Substitutions in a nanobody that targets the competence protein ComFB

The target, ComFB from a Gemmatimonadota bacterium (possibly one domain of it): MDRRIPRRALHGHHGLDLHGRPARAGAGEGEGGGARRRGVTNVTFEVVQREYAKLRPQLPRFCGCETCRGDVLVFALNRLAPNYVSTPQGEVLVELRLDSDQEKAKLDVALLEGFRKVGLAPRCGARPVQLM
The starting nanobody, 116 residues long: QVQLQESGGGLVQAGGSLRLSCVASGRTISDLIQVWFRQAPGKERKFVAAIDDGGPMYAESVKGRFTISRDNAKNTVHLQMNSLKPEDTAVYYCHSYDSESNKHYWGKGTQVTVSS

Here is the predicted structure of the unmutated complex.
């Protein structure tokens, strides 16, 4: 599952506005910019990445490479409801809901189980570890 | 109807010890992940320790001081807390998670207060 699984790579045509000027594609315009583009965002994915970063330093024996990080994120995301939004207001509302203590704990538990399972069988070839 | 009930909290001097227990009813929890969280006033709830069939995990701030264990015959999880510090003051919550059904169970919490 990818954030904004939409047709970023599939679109090739831009419509015109009422004055005949080209409408812009939703992706790729900020090619030099680091700013996020408007579009569909999965807020759960954003929050899970932040929670991963908070938990990871507390597990120093975990490999932590990009492969292992990706596997932990996939494990957790597949056990959490996605929250797609298309507006900044929607993003704020979902973030407030996910910031509740119980929702945060659900995120943490899914990540902790992901860390444990990935650590026992790392795809990157690192030595398996029990994270205690 | 699943219920988790914490006990064992209280007031203790810094350097002291407490043992928390979490008794589950309405379901066997031996095949679930058991987690202790804590929440200090005005702070977010934070992971403390977890245990499942692969063994325990601990937050770095409690390693070497806290020990999580299970007594499956009594459907109970324990948290032994040694060398307590004022920073450990919080409400401690027991949590059970079944990743197969994606179900979460929470206790009501027990207060731990560590005085200087």
């Amino acid at each position: 599952m990818d954030r904004r699984i939409p047709r970023r790579a599939l679109h090739g045509h831009h419509g015109l506005d009422l004055h005949g000027r080209p409408a812009r594609a939703g992706a790729g315009e900020g090619e030099g910019g680091g700013a996020r583009r408007r579009g569909v965002t999965n807020v759960t994915f954003e929050v899970v990445q932040r929670e991963y970063a908070k938990l990871r330093p507390q597990l120093p024996r975990f490999c932590g490479c990009e492969t292992c990080r990706g596997d932990v994120l996939v494990f957790a995301l597949n056990r959490l409801a996605p929250n797609y939004v298309s507006t900044p207001q929607g993003e704020v509302l979902v973030e407030l809901r996910l910031d509740s203590d119980q929702e945060k704990a659900k995120l943490d538990v899914a990540l902790l189980e992901g860390f444990r399972k990935v650590g026992l069988a790392p795809r990157c070839g690192a030595r398996p570890v029990q994270l205690m | 109807q699943v219920q988790l009930q914490e006990s064992g909290g209280g007031l203790v001097q810094a350097g002291g010890s407490l043992r928390l227990s979490c008794v589950a009813s309405g379901r066997t929890i031996s095949d679930l992940i058991q987690v202790w969280f804590r929440q200090a006033p005005g702070k977010e709830r934070k992971f403390v320790a977890a245990i499942d069939d692969g063994g325990p995990m601990y937050a770095e701030s409690v390693k070497g001081r806290f020990t999580i264990s299970r007594d499956n015959a009594k459907n109970t999880v324990h948290l032994q807390m040694n060398s307590l510090k004022p920073e450990d003051t919080a409400v401690y919550y027991c949590h059970s998670y079944d990743s197969e059904s994606n179900k979460h169970y929470w206790g009501k919490g027990t207060q731990v207060t560590v005085s200087s």

The nanobody sits against a face of the target built from helices and nearby loops. The helices offer greasy residues such as Val109 and Leu112 beside charged ones such as Lys104, Glu113 and Arg116, and a loop adds Gln130, Leu131 and Met132. In the starting nanobody, framework residues Phe37, Phe47 and Trp106 rest on the greasy parts, Gln39 hydrogen-bonds to target Asp101, and Glu44 forms a salt bridge with target Lys104. In the second binding loop (CDR2), Asp52 forms a salt bridge with target Arg116. In the third (CDR3), His95 and Tyr97 touch target Val109.

Everything below, structures and outcomes alike, comes from a structure prediction model; no experiment has tested it. Both chains are numbered straight along the sequences shown, not by an antibody scheme. Each step starts from the template, meaning the best design so far, and a substitution is carried forward only if the template is updated.

Does Gly54Tyr improve the affinity of this binder for the target? Yes, predicted affinity improves, by a large margin, and Tyr54 joins the template. Position 54 is in CDR2. Glycine has no side chain to offer, and its only contact is a backbone hydrogen bond to target Gln130. Tyrosine keeps that bond, lies against target Arg116 and Leu120, and hydrogen-bonds to target Lys117. A large aromatic ring with a polar end probably suits this mix of greasy and charged surface.

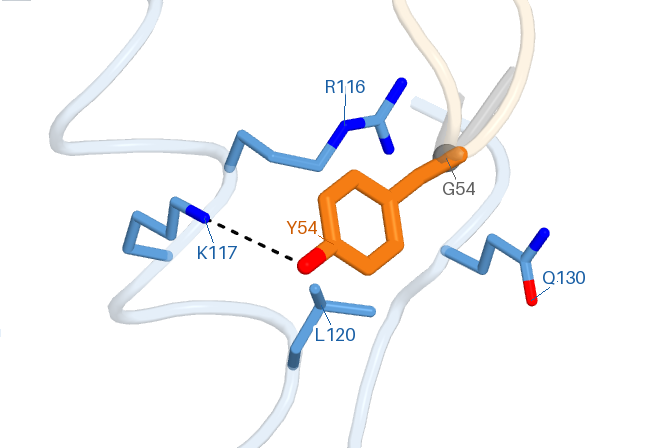
Close-up of Gly54Tyr, with the old side chain in gray, the new one in orange, and target residues Arg116, Lys117, Leu120 and Gln130 in blue. Throughout, dashed lines are the polar contacts of just the one model drawn; the text follows the consensus of the predictions, so the two can differ.

Is the Asp52Gln variant predicted to bind the target more strongly? No, it appears to bind much more weakly in the model, and the template keeps Asp52. This CDR2 aspartate forms a salt bridge with target Arg116. Glutamine still touches that arginine but carries no charge, so the salt bridge is gone. The whole pose also shifts, and neighbours Gly55 and Pro56 lose their backbone hydrogen bonds to Arg116. The lost charge pairing is a likely cause.

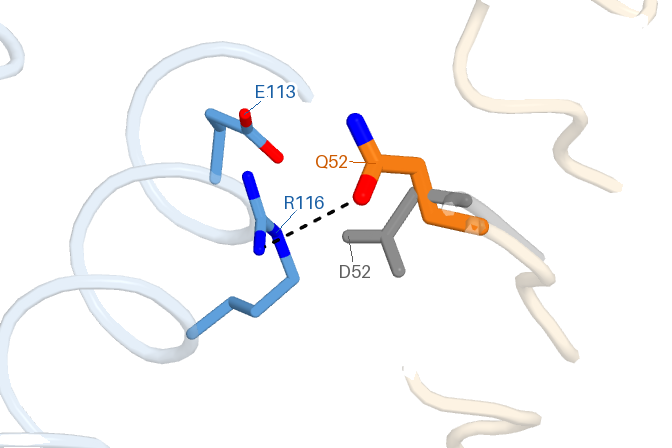
Close-up of Asp52Gln beside target residues Glu113 and Arg116.

Is the pair Ile33Phe and Glu100Ser favourable or unfavourable for binding? Favourable, by the prediction, and both substitutions enter the template. Position 33 is in the first binding loop (CDR1), where isoleucine rests on target Glu113. Phenylalanine keeps that contact and adds target Val109 and Leu112. Position 100, in CDR3, has no lasting contact with the target before or after. The larger aromatic side chain on a greasy patch is a plausible reason for the gain, but the step does not separate it from the change at 100.

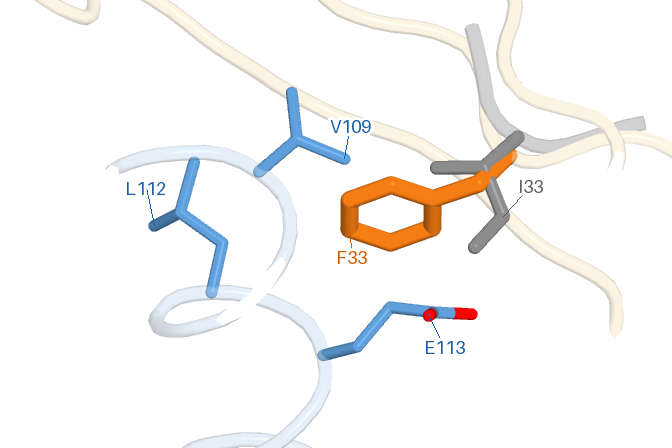
Close-up of Ile33Phe beside target residues Val109, Leu112 and Glu113.

True or false: the Asp52Ser variant would outperform the template in binding the target. False; it is predicted to underperform, and Asp52 stays. Serine is small and uncharged. It still touches target Arg116 but cannot form the salt bridge. Nearby, Pro56 loses its backbone hydrogen bond to Arg116 and its contact with target Leu131, while Phe37, His95 and Trp106 pick up new contacts that do not make up the difference. As with glutamine, the missing negative charge is the likely reason.

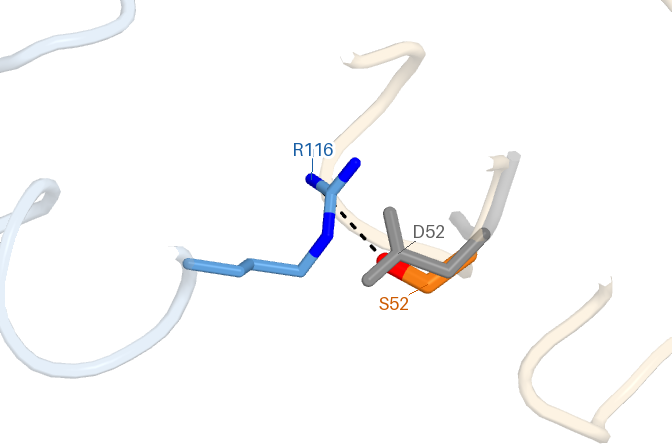
Close-up of Asp52Ser beside target residue Arg116.

Is the variant with Gly55His, Pro56Val and Asn102Arg expected to keep, gain or lose binding to the target? It is likely to lose binding, and the predicted loss is large, so the template is unchanged. In the template, Gly55 and Pro56 in CDR2 both make backbone hydrogen bonds to target Arg116, and Pro56 also rests on target Leu131. Asn102, in CDR3, has only a marginal contact with target Arg79. The model cannot place the variant reliably, so its new contacts cannot be read, and the step does not show which substitution does the harm.

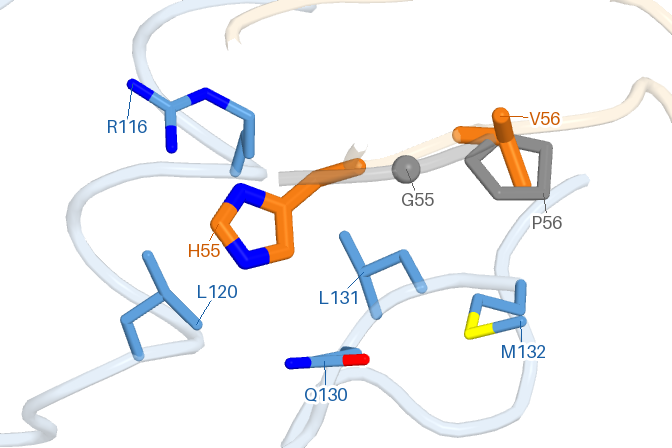
Close-up of Gly55His and Pro56Val beside target residues Arg116, Leu120, Gln130, Leu131 and Met132.

Is the variant with Ser30Lys, Tyr58Val and Tyr97Ala predicted to strengthen or weaken binding to the target? It is predicted to strengthen it, and all the substitutions join the template. Position 30, in CDR1, has no lasting contact with either residue. Position 58, in CDR2, stays at the margin of target Gln58, Leu59 and Met132. In CDR3, Tyr97 rests on target Val109 and Glu113, whereas alanine only grazes Val109. Ser99 now hydrogen-bonds to Glu113, and Ser61 to target Gln58, while some contacts of Pro56, Met57 and Trp106 disappear. With gains and losses mixed, the contacts do not single out a cause.

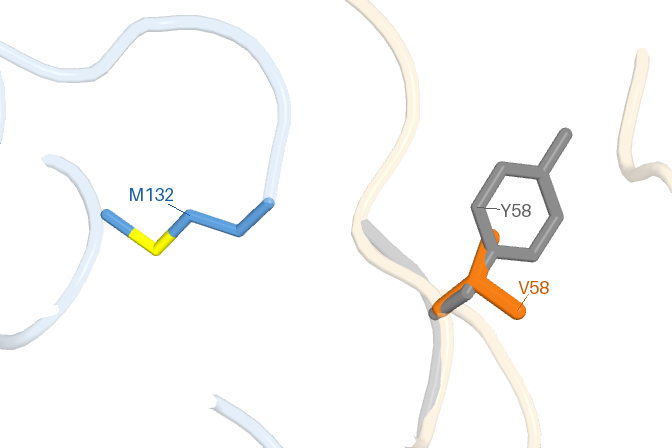
Close-up of Tyr58Val beside target residue Met132.

Does combining Asp52Ala, Tyr54Phe and His95Tyr improve the affinity of this binder for the target? No, predicted affinity drops sharply, and the template stays as it is. Alanine at 52 loses the salt bridge and nearly all contact with target Arg116. Phenylalanine at 54 still rests on Arg116 but loses target Leu120 and the backbone hydrogen bond to target Gln130. Tyrosine at 95, in CDR3, keeps the histidine's contacts with target Ala105 and Val109. Losing the charge at 52 probably contributes, though the step cannot divide the blame.

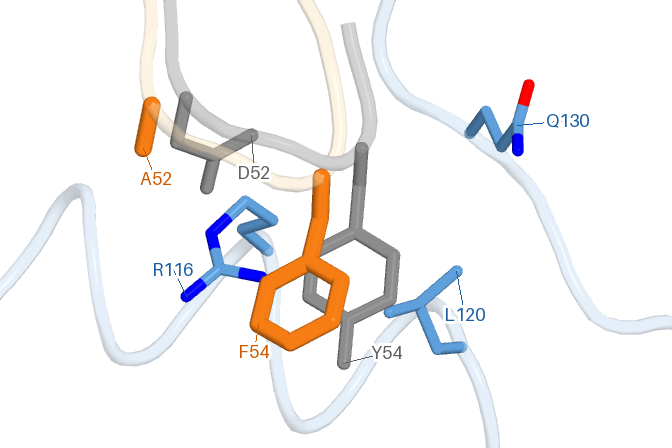
Close-up of Asp52Ala and Tyr54Phe beside target residues Arg116, Leu120 and Gln130.

Is the Ala59Tyr variant predicted to bind the target more strongly? No, it appears to bind far more weakly in the model, and Ala59 remains. This small residue at the end of CDR2 rests on target Gln58, and the tyrosine does too. The change shows in the neighbours: Glu60 and Ser61 lose backbone hydrogen bonds to Gln58, and Phe47 loses target Leu55. The bulk of the tyrosine probably pushes this edge of the nanobody out of its close fit.

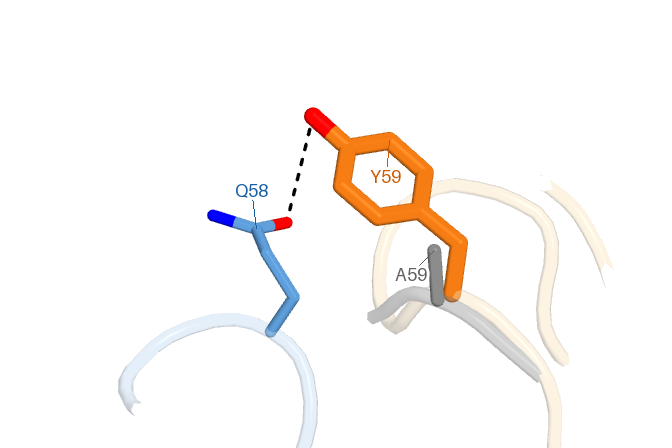
Close-up of Ala59Tyr beside target residue Gln58.

Is the pair Met57Gln and Ala59Leu favourable or unfavourable for binding? Unfavourable, with a large predicted loss, so the template does not change. Met57, in CDR2, rests on target Leu112, Arg116 and Met132; glutamine keeps only Met132. Leucine at 59 still touches target Gln58, but Phe47 again loses target Leu55, as it does with tyrosine at 59. A polar side chain in place of a greasy one at 57 may well cost binding, and so may the extra bulk at 59. The step does not tell them apart.

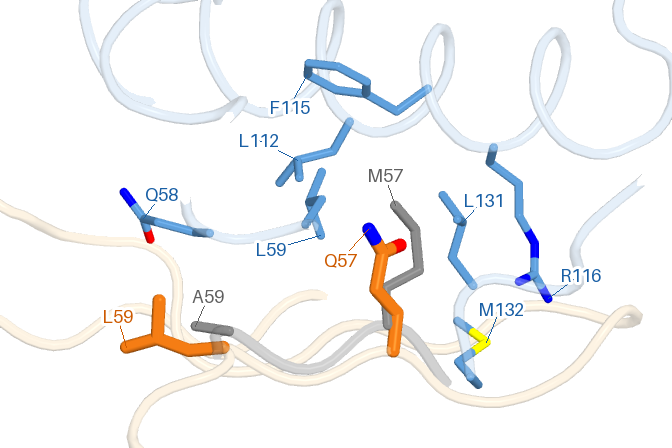
Close-up of Met57Gln and Ala59Leu beside target residues Gln58, Leu59, Leu112, Phe115, Arg116, Leu131 and Met132.

True or false: the variant with Phe33Arg and Asn102Trp would outperform the template in binding the target. False; it is predicted to underperform badly, and neither substitution is kept. Phe33 lies on target Val109, Leu112 and Glu113, while Asn102 only grazes target Arg79. The model finds no trustworthy placement for the variant, so there are no new contacts to compare. Putting a charged side chain where an aromatic one meets greasy residues may be part of the trouble, but the tryptophan at 102 could matter too.

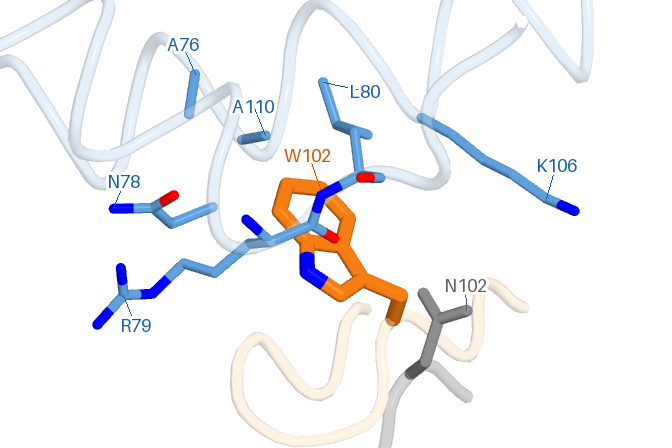
Close-up of Asn102Trp, with the variant laid onto the earlier design's pose, near target residues Ala76, Asn78, Arg79, Leu80, Lys106 and Ala110.

Is the variant with Phe33Trp and Asp52His expected to keep, gain or lose binding to the target? It is likely to lose binding, according to the model, and the template stands. Tryptophan at 33 keeps every contact of the phenylalanine and adds target Met132. Histidine at 52 gives up target Arg116 altogether, salt bridge included, and only grazes Met132. Elsewhere, Gln39 loses its hydrogen bond to target Asp101, and Tyr54 loses target Leu120. The lost salt bridge is the likelier reason, but tryptophan is not tested alone here.

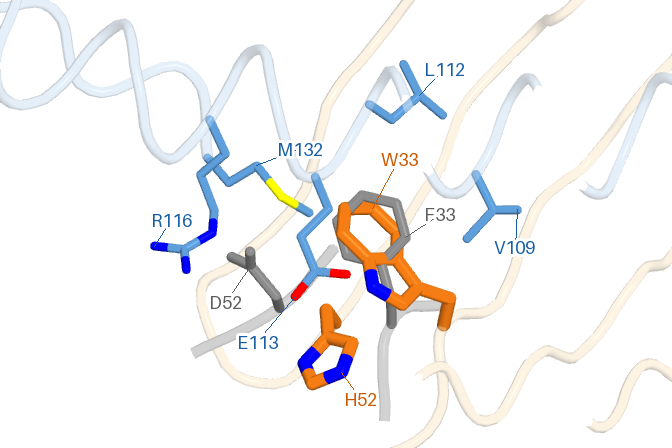
Close-up of Phe33Trp and Asp52His beside target residues Val109, Leu112, Glu113, Arg116 and Met132.

Is the Gly55Gln variant predicted to strengthen or weaken binding to the target? It is predicted to weaken it greatly, and Gly55 stays. Glutamine keeps the glycine's backbone hydrogen bond to target Arg116 and even rests on target Gln130. Around it, however, Tyr54 loses its backbone hydrogen bond to Gln130, Pro56 loses target Leu131, and Met57 swaps target Met132 for Leu59 and Leu131. A side chain where there was none probably disturbs how the rest of CDR2 settles.

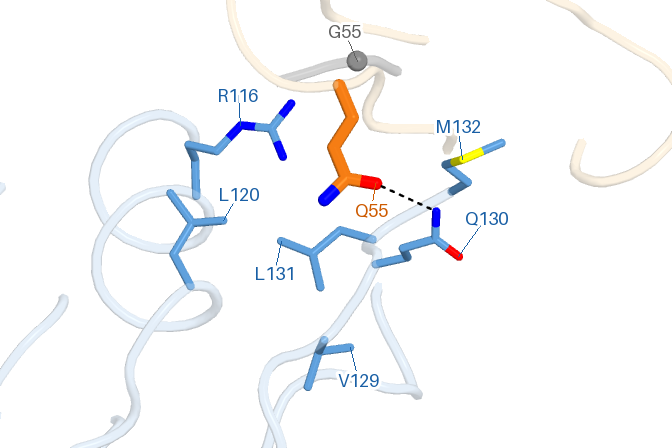
Close-up of Gly55Gln beside target residues Arg116, Leu120, Val129, Gln130, Leu131 and Met132.

Does combining Leu32Met, Phe33Leu and Ala97Leu improve the affinity of this binder for the target? No, predicted affinity drops by a large margin, and the template is kept. Position 32, in CDR1, has no lasting contact either way. Leucine at 33 holds on to target Glu113 but loses Val109 and Leu112. Leucine at 97 makes firmer contact with Val109, yet His95 beside it loses target Ala105. The smaller, non-aromatic side chain at 33 may explain some of the loss, though the step does not isolate it.

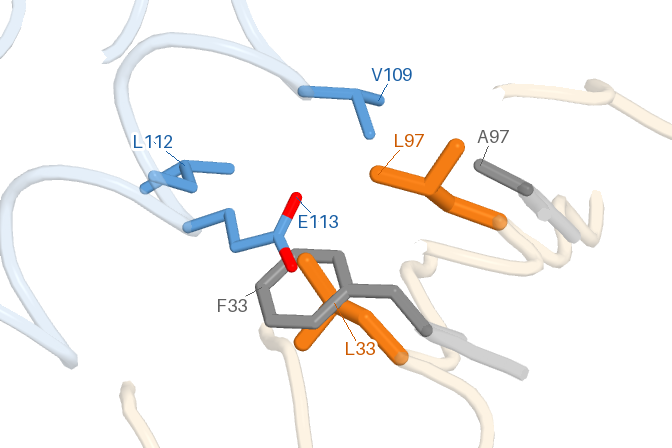
Close-up of Phe33Leu and Ala97Leu beside target residues Val109, Leu112 and Glu113.

Is the Asp52Glu variant predicted to bind the target more strongly? No, it appears to bind more weakly in the model, and Asp52 stays. Glutamate has the same negative charge on a slightly longer side chain. It keeps both the contact and the salt bridge with target Arg116, and Pro56 even gains a backbone hydrogen bond to that arginine. The contacts therefore do not explain the result. It does suggest that charge alone is not enough at this position, and that length may matter as well.

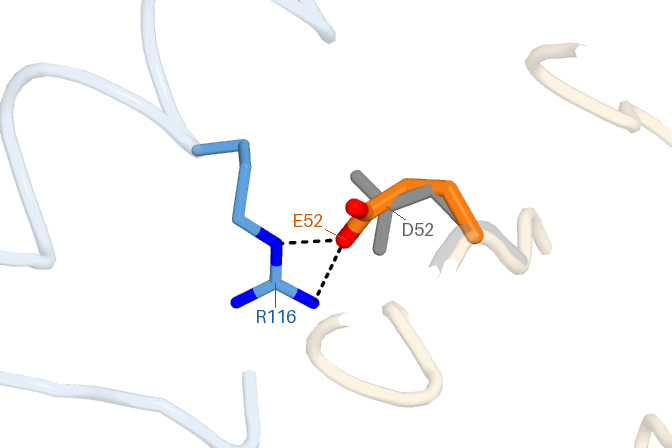
Close-up of Asp52Glu beside target residue Arg116.

Is the pair Val58Ala and Ala97His favourable or unfavourable for binding? Neither; it looks neutral in the prediction, and the template is left alone. Alanine at 58 gives up the valine's marginal contacts, while its backbone hydrogen-bonds to the backbone of target Leu131. Histidine at 97 rests on target Val109 and hydrogen-bonds to target Glu113, but Ser99 loses its own hydrogen bond to that glutamate. One bond to Glu113 thus replaces another, which may be why little changes overall.

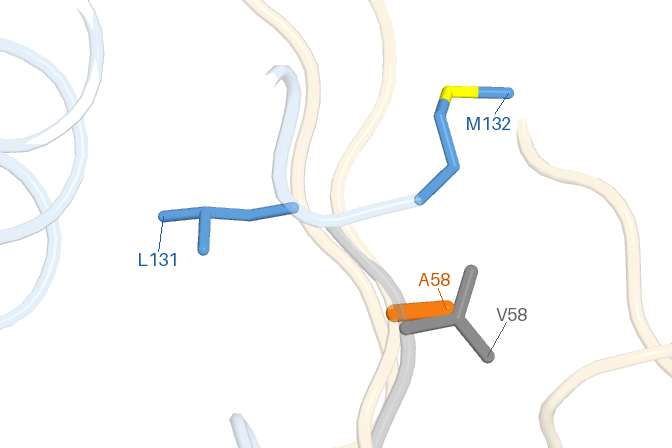
Close-up of Val58Ala beside target residues Leu131 and Met132.

True or false: the variant with Phe33Arg, Val35Leu and Tyr54His would outperform the template in binding the target. False; it is predicted to underperform by a wide margin, and nothing is carried forward. In the template, Phe33 lies on target Val109, Leu112 and Glu113, Val35 just reaches the first two of these, and Tyr54 rests on target Arg116 and Leu120. The model has no dependable pose for the variant. Arginine at 33 again replaces an aromatic side chain with a charged one, a plausible handicap, but the other substitutions may share in the loss.

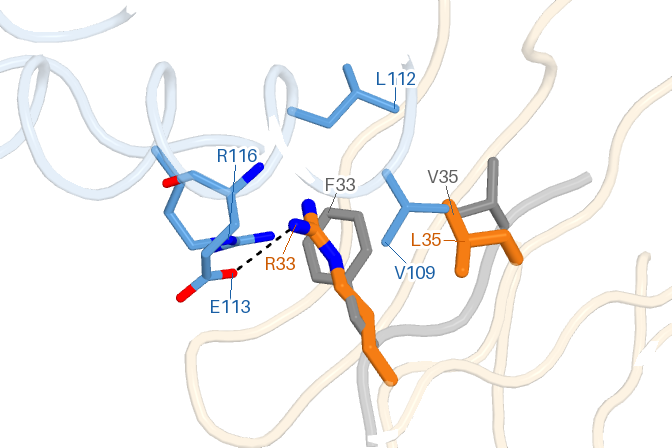
Close-up of Phe33Arg and Val35Leu beside target residues Val109, Leu112, Glu113 and Arg116.

Is the variant with Gly55Gln and Ser99Ile expected to keep, gain or lose binding to the target? It is likely to lose binding, with a large predicted drop, and the template holds. Glutamine at 55 rests on target Gln130, but here the backbone hydrogen bond to target Arg116 is lost as well. Isoleucine at 99, in CDR3, still touches target Glu113 but cannot replace the serine's hydrogen bond. Since Gly55Gln alone already brings a large predicted loss, the effect of the isoleucine remains unclear.

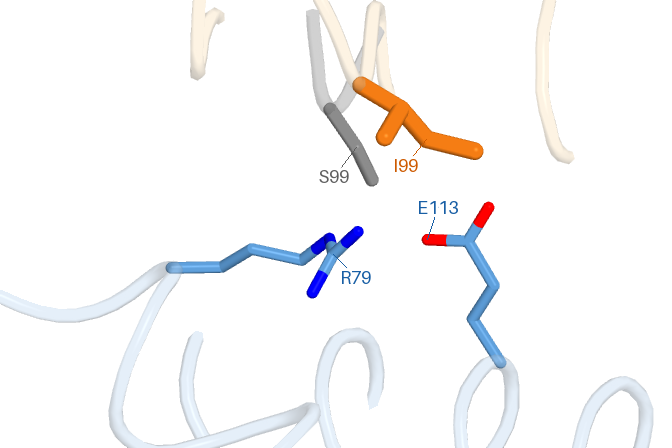
Close-up of Ser99Ile beside target residues Arg79 and Glu113.

The best design overall is therefore the template with Ser30Lys, Ile33Phe, Gly54Tyr, Tyr58Val, Tyr97Ala and Glu100Ser, predicted to bind far better than the starting nanobody: QVQLQESGGGLVQAGGSLRLSCVASGRTIKDLFQVWFRQAPGKERKFVAAIDDYGPMVAESVKGRFTISRDNAKNTVHLQMNSLKPEDTAVYYCHSADSSSNKHYWGKGTQVTVSS

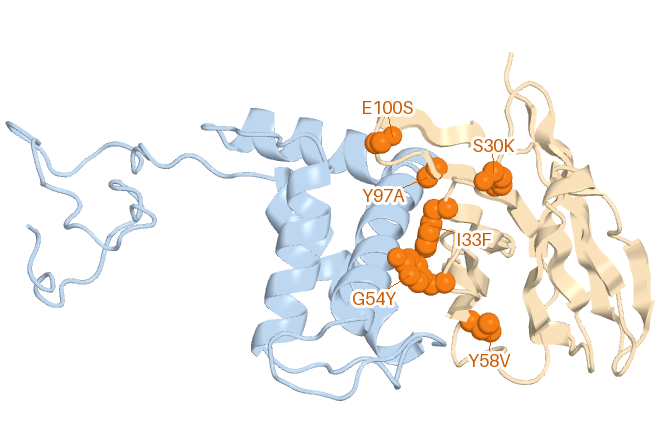
The whole final complex, with the target in pale blue, the binder in pale orange, and the side chains that differ from the start shown as orange spheres.

What does this target want from a binder? The predictions favor a CDR2 that gathers around target Arg116. Position 52 calls for aspartate: glutamine, serine and glutamate are each predicted to be worse on their own, so both the charge and the shorter side chain seem to count. Position 54 favors tyrosine, which brings a large gain over glycine by itself. Phenylalanine and histidine there appear only in weaker combinations. Position 55 favors glycine, and position 59 favors a small alanine, since a single bulkier substitution at either one costs a great deal. Methionine at 57 suits the greasy surface around target Leu112 and Met132, although glutamine is tried there only alongside another change.

Against target Val109, Leu112 and Glu113, position 33 seems to want a large aromatic side chain. Phenylalanine arrives with a gain, while arginine, leucine and tryptophan all come in losing combinations, so their separate effects remain open. Serine at 99 offers a hydrogen bond to target Glu113, and positions 58 and 97 appear to accept small residues. The framework contributes Phe37, Phe47 and Trp106 for greasy contact, Gln39 for target Asp101, and Glu44 for target Lys54 and Lys104. None of these is varied here, so their importance is inferred from contacts alone.

What to avoid, on these predictions, is replacing Asp52, adding bulk at 55 or 59, and, with less certainty, placing a charge at 33 or a polar side chain at 57.